# Nanobody replacements against a DUF3077 domain-containing protein

The nanobody covers a mixed surface on its target, a DUF3077 domain-containing protein. Strands present histidines and aliphatic side chains, while the surrounding loops and helices add glutamates, glutamines, leucines and exposed backbone.

Target sequence: MPTLKRFSVQGTAVGSEQSIQLDEISILAEPDTLRALGEFLIKAATDMAADGLEHVHLQEVIEGFSHERHVDFIALNRALILPA

Starting nanobody: EVQLVESGGGVVQPGGSLRLSCAASGFTIMRYFLYWYRQAAGIERELIASIGQLGNTRYVDSVKGRFTISRDNSENTMYLQMNSLRAEDTGLYYCAARRYDSSFKKTFYYWGQGTLVTVSS

Structure prediction before any mutation:
């Protein structure tokens, strides 16, 4: 495992317009779903490095995405996010 | 009071064009990621286009090449140019704004009320 540089996670509660910084996340899913989420993150990282993309949403790349059954994941390129 | 107000919806024939606007008040859009969503009858609201703080744009396949999202930070407004409209583009179009900053402190995901686009012959 390579050393991880600094990163952070923000989450939005169901029915809320607010996002908050999270200390911990838990993902409850079957193994095939966990694998697909990992592949999404790997693809996002590849595209960010190759094309300089700022962000990508899971819901824009996954066929059959549904808010009823899924939660969106947003990969953000930290190098391109403007400081606070 | 934070508001996003969509405008520019209407009735148009297939193959036609419309330009939607999303005007923000109560905050400046410069540090926000901006989005267009649409909702057809009986379907969940779907993300169709987004534009980041640095102008990076993303589109779903069904609108790619036909729709263009843009932002004008000086006018505090986002746009969606819709060309080559099809019957399946009919729906309510919502704009949304969300801030991602490096500190990831508390932020809000703001929504507009929607503007109706009807594509019919």
């Amino acid at each position: 495992m390579p050393t991880l540089k600094r990163f952070s996670v923000q989450g939005t509660a169901v029915g809320s317009e607010q996002s908050i910084q999270l200390d911990e996340i838990s993902i409850l899913a079957e193994p095939d779903t966990l694998r697909a989420l990992g592949e999404f993150l790997i693809k996002a990282a590849t595209d960010m490095a190759a094309d300089g993309l700022e962000h990508v949403h899971l819901q824009e790349v996954i066929e059959g995405f549904s808010h009823e059954r899924h939660v969106d994941f947003i990969a953000l390129n930290r190098a391109l996010i403007l400081p606070a | 009071e934070v508001q996003l107000v969509e405008s520019g919806g209407g009735v148009v024939q297939p193959g036609g064009s419309l330009r939607l606007s999303c005007a923000a008040s109560g905050f400046t859009i410069m540090r926000y990621f901006l989005y267009w969503y649409r909702q057809a009858a009986g379907i969940e609201r779907e993300l169709i286009a987004s534009i980041g703080q640095l102008g990076n744009t993303r589109y779903v396949d069904s609108v790619k090449g036909r729709f263009t999202i843009s932002r004008d930070n000086s006018e505090n407004t986002m746009y969606l140019q819709m060309n080559s409209l099809r019957a399946e583009d009919t729906g309510l179009y919502y704009c949304a704004a969300r801030r991602y900053d490096s500190s990831f402190k508390k932020t809000f995901y703001y929504w507009g009320q929607g503007t109706l686009v009807t594509v019919s012959s």

Every structure and every effect on binding here is a model's prediction, and none has been measured. Residues are numbered sequentially along each chain, without an antibody scheme. Each design is made from the running best, initially the starting nanobody.

## Y100I/F104E

What happens when two CDR3 aromatics become isoleucine and glutamate?

The calculation disfavors Y100I/F104E. In the running best, binder Tyr100 and Phe104 both rest on target Leu76, and Phe104 also covers target Ser8, Val9 and Gln10. The new design cannot be placed reliably. Losing the rings probably costs nonpolar packing, though the two effects cannot be separated.

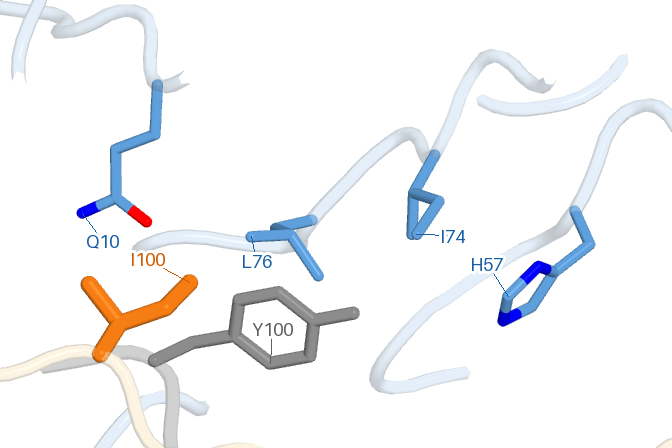
Y100I is shown with target Gln10, His57, Ile74 and Leu76, the old side chain in gray, the new in orange and the target residues in blue. Here and below, any dashes link polar atoms that lie close in one sampled model; only those that persist from model to model count as bonds in the text.

## R31L/R58Y

How does the binder fare with leucine and tyrosine replacing arginines in CDR1 and CDR2?

R31L/R58Y is strongly disfavored. Binder Arg31 hydrogen-bonds to the backbone of target Pro83, while binder Arg58 lies against target Leu53 and Val56 and forms a salt bridge with Glu60. Tyrosine cannot supply that charge, a plausible cost, but the new pose is uncertain and either replacement could be responsible.

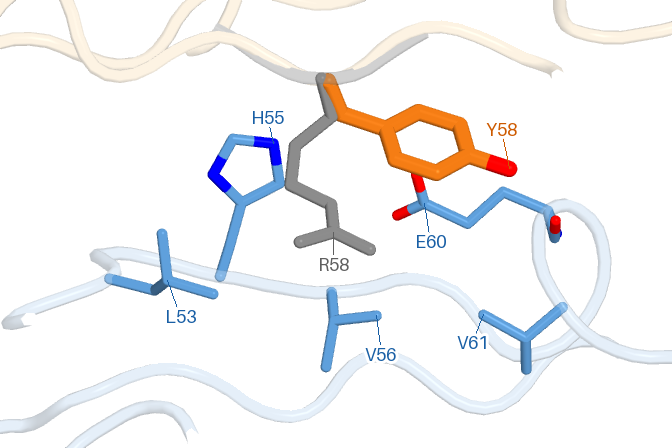
R58Y is laid onto the earlier pose beside target Leu53, His55, Val56, Glu60 and Val61.

## F104D

What does aspartate alone do at CDR3 position 104?

The calculation disfavors F104D by a wide margin. No dependable pose emerges, but a small carboxylate is a poor substitute for a ring that lies against target Val9 and Leu76. Lost packing and the cost of burying charge would fit both this result and the earlier glutamate design.

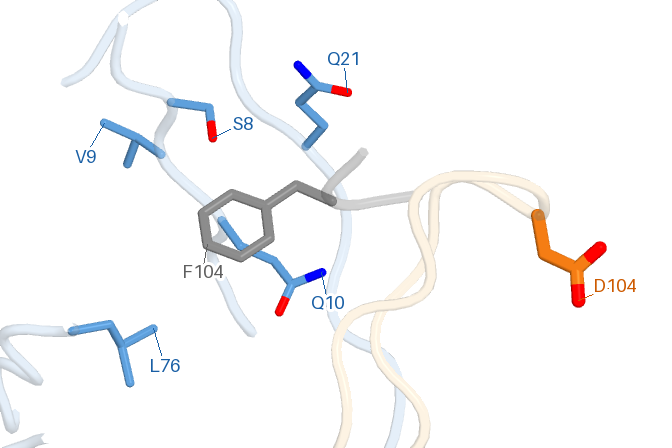
F104D is overlaid on the earlier pose with target Ser8, Val9, Gln10, Gln21 and Leu76.

## K105Y

Is tyrosine preferred to lysine at CDR3 position 105?

No, K105Y is disfavored. Binder Lys105 only grazes target Gln10 and Ser19, and the tyrosine's placement is uncertain, so the contacts do not explain the result.

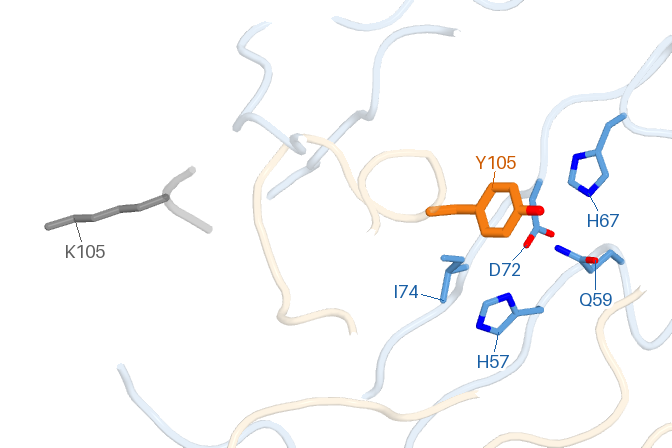
K105Y is laid onto the earlier pose, with target His57, Gln59, His67, Asp72 and Ile74 drawn.

## N56R/Y109E

What follows from adding a positive charge in CDR2 and a negative one in CDR3?

N56R/Y109E comes out disfavored. Binder Asn56 sits against target Leu53 and Glu54, with its backbone bonded to the latter, and binder Tyr109 pairs backbone to backbone with target Glu17. Such bonds could survive new side chains, but no trustworthy pose shows whether they do. Crowding by arginine and repulsion between the glutamates are both possible.

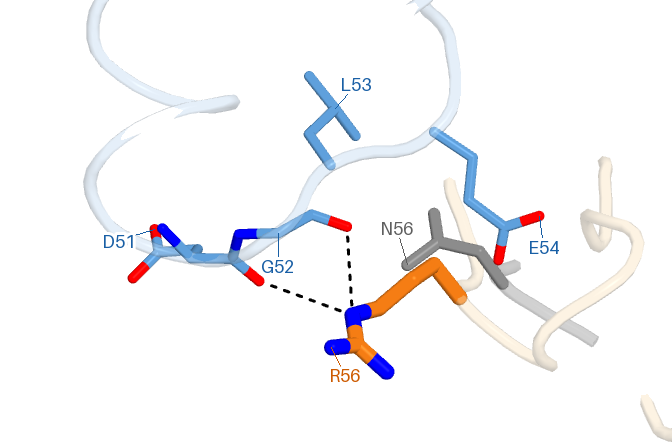
N56R appears with target Asp51, Gly52, Leu53 and Glu54.

## Q53Y/N56W

How are two aromatic replacements received in CDR2?

Q53Y/N56W is disfavored by the calculation. Binder Gln53 touches target Leu82 and hydrogen-bonds to its backbone, and the backbones of binder Gln53 and Asn56 both engage target Glu54. Bulky rings may disturb this close fit, although the new arrangement is unresolved and neither replacement is tested alone.

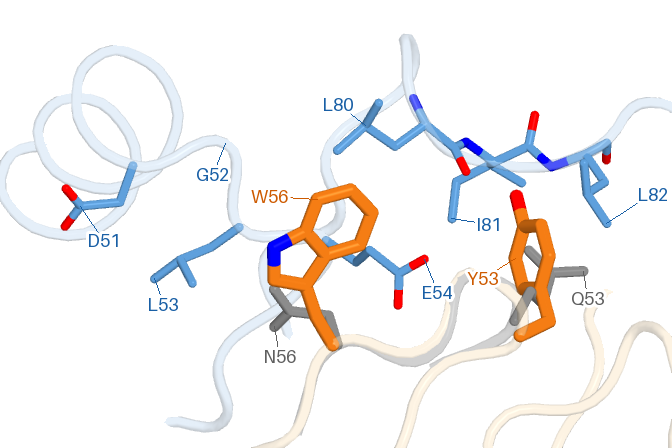
Q53Y/N56W is superimposed on the earlier pose near target Leu53, Glu54, Leu80, Ile81 and Leu82.

## Y35W/G52K

What comes of enlarging both Tyr35 in CDR1 and Gly52 in CDR2?

The calculation disfavors Y35W/G52K. Binder Tyr35 packs against target His57 and hydrogen-bonds to it, while binder Gly52 just brushes target Glu54 and His55. Tryptophan lacks the hydroxyl, and lysine needs far more room than glycine. Without a reliable pose, either remains a possible cause.

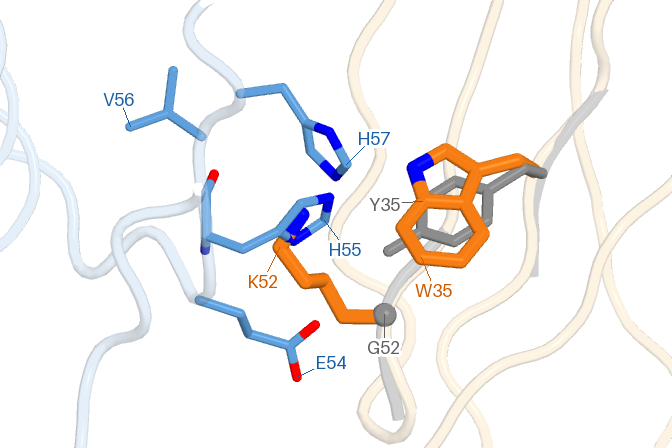
Y35W/G52K is laid onto the earlier pose with target Glu54, His55, Val56 and His57.

## R99M/K105L

Do nonpolar side chains serve better than two basic ones in CDR3?

They do not, as R99M/K105L is disfavored. Binder Arg99 makes only glancing contact with target Ala84, and binder Lys105 is similarly peripheral. The design has no settled pose, and these sparse contacts leave the outcome unexplained.

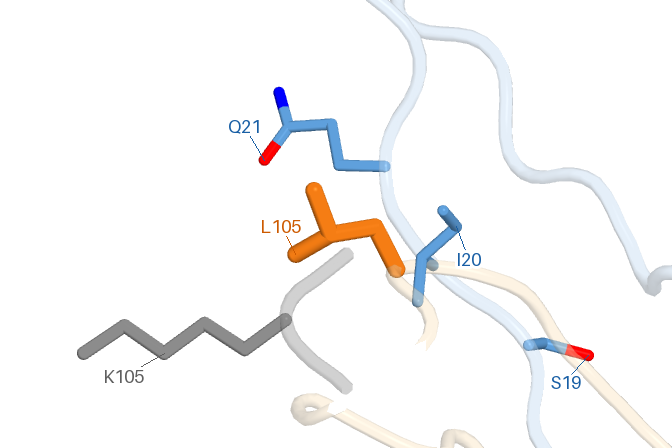
K105L is overlaid on the earlier pose beside target Ser19, Ile20 and Gln21.

## R98T

What is the effect of threonine in place of CDR3 Arg98?

R98T is disfavored relative to the running best. Binder Arg98 hydrogen-bonds to target Gln10 and Ser19. Threonine is also polar but probably too short to reach these partners, an inference that the uncertain pose cannot confirm.

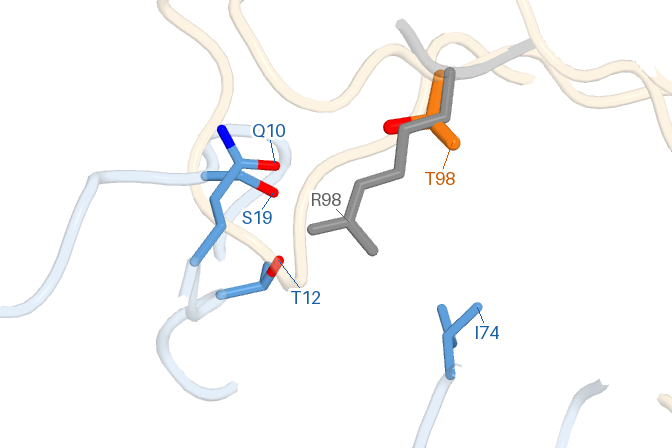
R98T is placed on the earlier pose with target Gln10, Thr12, Ser19 and Ile74.

## R99I/K105R

What if CDR3 takes isoleucine at 99 and arginine at 105?

The calculation disfavors R99I/K105R. Both original residues lie at the fringe of the interface, and the new ones cannot be located with confidence. Keeping a positive charge at 105 is not enough to make this pair acceptable, but the contacts offer no reason.

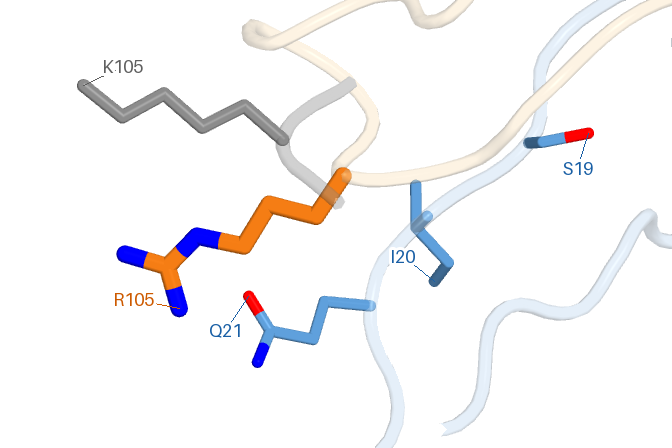
K105R is laid onto the earlier pose near target Ser19, Ile20 and Gln21.

## G52Y

How does tyrosine alone fare at CDR2 position 52?

G52Y is disfavored by the calculation. Binder Gly52 lies near target Glu54 and His55 with little direct contact. The tyrosine's position is unclear, but it may crowd this stretch or alter a loop shape that glycine allows.

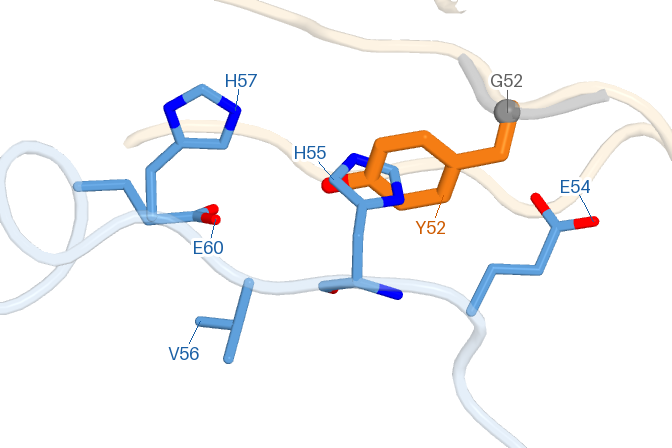
G52Y is overlaid on the earlier pose with target Glu54, His55, Val56, His57 and Glu60.

## G52Y/K105S

Does the answer change when that tyrosine is paired with serine at CDR3 position 105?

G52Y/K105S is also disfavored, so the starting nanobody remains the running best. Serine trims a side chain that hardly meets target Gln10 and Ser19, and again no firm pose results. The tyrosine, already disfavored alone, may be sufficient explanation.

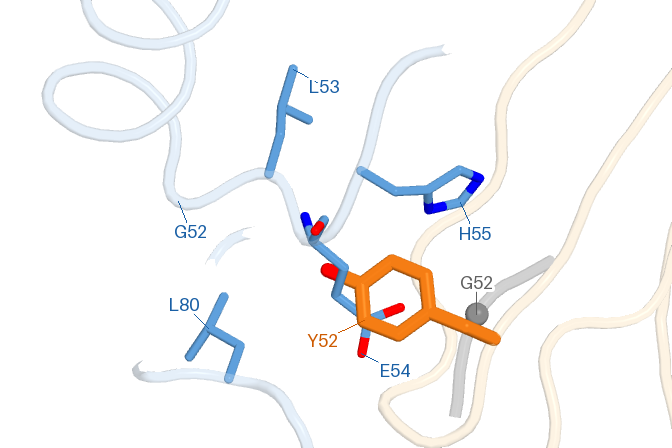
Binder replacement G52Y is laid onto the earlier pose beside target Gly52, Leu53, Glu54, His55 and Leu80.

## R31M/Y109K

What happens with methionine at CDR1 position 31 and lysine at CDR3 position 109?

The calculation favors R31M/Y109K, which becomes the running best. Binder Met31 gives up arginine's hydrogen bond to the backbone of target Pro83 and settles against target Leu82, a suitable partner for a flexible nonpolar chain. Binder Lys109 keeps the backbone pairing with target Glu17. Binder Arg98 gains a hydrogen bond to that glutamate's backbone, and framework Trp111 also bonds to it.

Lysine may suit this acidic neighborhood, which would fit the disfavored design carrying glutamate at 109. Still, neither replacement is isolated, so the credit belongs to the pair.

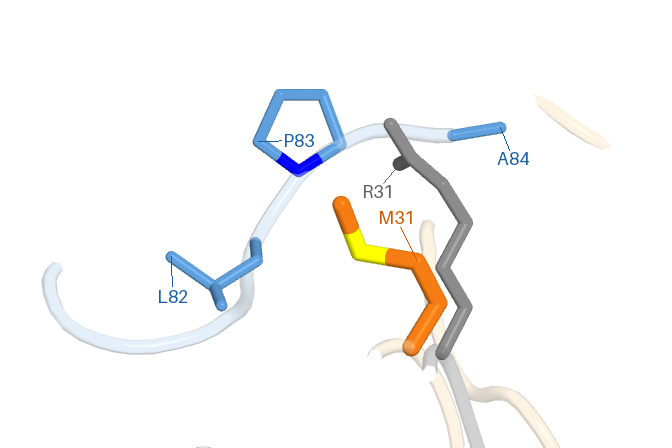
R31M is shown with target Leu82, Pro83 and Ala84.

## S50N/K105E

How do asparagine at CDR2 position 50 and glutamate at CDR3 position 105 compare with the running best?

S50N/K105E is favored, and both replacements are carried forward. Beforehand, binder Ser50 hydrogen-bonds to target His55 and Glu60. The larger Asn50 keeps the bond to Glu60 and packs against His55, which now hydrogen-bonds to binder Tyr35. Where binder Lys105 by now only skims target Gln21, Glu105 bonds through its backbone to target Gln10, and binder Thr107 adds a backbone bond to target Ser19.

In exchange, binder Phe33 leaves target Leu76, and binder Asn56 loses a bond to the backbone of target Glu54. The new CDR3 bonds suggest a better-seated loop more than a role for the charge, but either replacement could drive the gain.

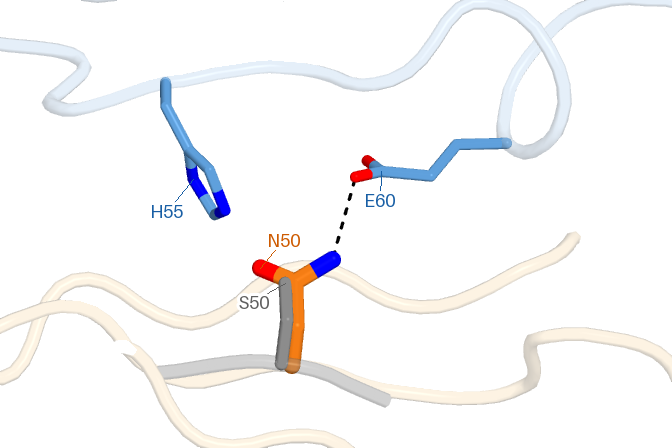
S50N appears with target His55 and Glu60.

## K106A

What does shortening CDR3 Lys106 to alanine do?

K106A is favored by the calculation and joins the running best. The lysine makes only faint contact with target Gln10, Gln18, Ser19 and Ile20, as does the alanine, which also brushes target Gln21. Next door, binder Thr107 gains a backbone hydrogen bond to target Gln18. Removing a long, little-used side chain may let the loop lie more snugly.

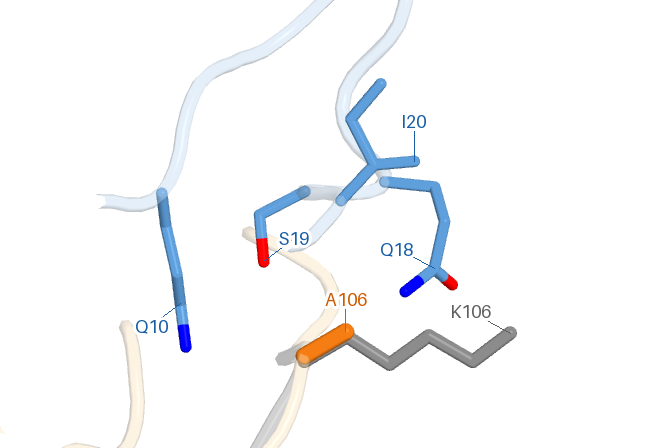
K106A is shown beside target Gln10, Gln18, Ser19 and Ile20.

## G52N

How does asparagine fare at CDR2 position 52?

The calculation disfavors G52N, and glycine stays. Where binder Gly52 scarcely meets target Glu54, Asn52 hydrogen-bonds to it and rests on target His55. Binder Asn50 and Asn56 gain bonds to target His55 and Glu54, respectively. However, binder Phe33 trades its packing on target Glu54 and Ile81 for Leu76, and binder Tyr35 loses its bond to target His55.

The new polar contacts apparently do not repay the disturbance to their neighbors. A need for space or backbone freedom here would also fit the lysine and tyrosine designs.

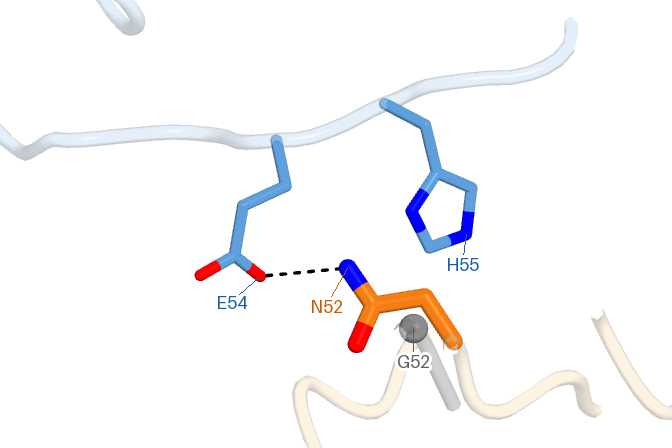
G52N is shown with target Glu54 and His55.

## R31M/S50N/K105E/K106A/Y109K

The best design overall carries these five replacements. The calculation strongly favors it over the start and predicts its interface with confidence.

Final sequence: EVQLVESGGGVVQPGGSLRLSCAASGFTIMMYFLYWYRQAAGIERELIANIGQLGNTRYVDSVKGRFTISRDNSENTMYLQMNSLRAEDTGLYYCAARRYDSSFEATFKYWGQGTLVTVSS

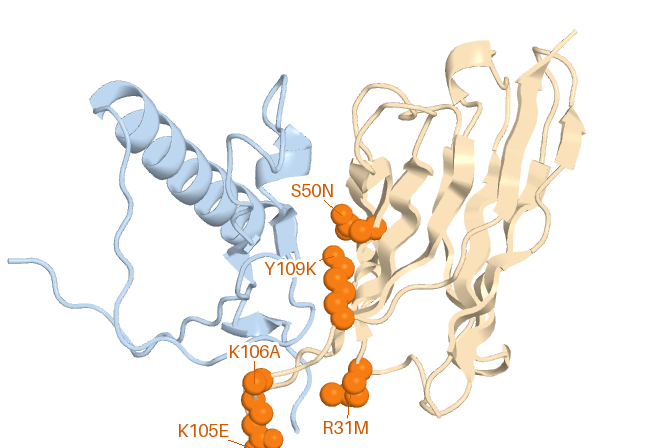
The whole final complex shows the target in pale blue and the binder in pale orange, with side chains that differ from the start as orange spheres.

## What this target wants from a binder

In CDR3, the predictions favor phenylalanine at 104 against target Val9 and Leu76, a long hydrogen-bond donor at 98, and a small residue at 106. The neighboring binder backbone pairs with target Glu17 and Ser19. In CDR2, they favor glycine at 52, with binder residues 53 to 56 offering backbone bonds to target Glu54.

Evidence from paired replacements is less direct. It supports keeping aromatic Tyr35 and Tyr100 against target His57 and Leu76, and positive Arg58 beside target Glu60. It also favors nonpolar Met31 together with Lys109, and polar Asn50 together with Glu105. Binder Phe33, Glu44 and Leu47 contribute modelled contacts but are never varied.

The predictions argue against an acid at binder position 104, shortening Arg98 to threonine, and crowding CDR2. Lightly engaged positions deserve care too, since an added hydrogen bond can come at the expense of packing nearby.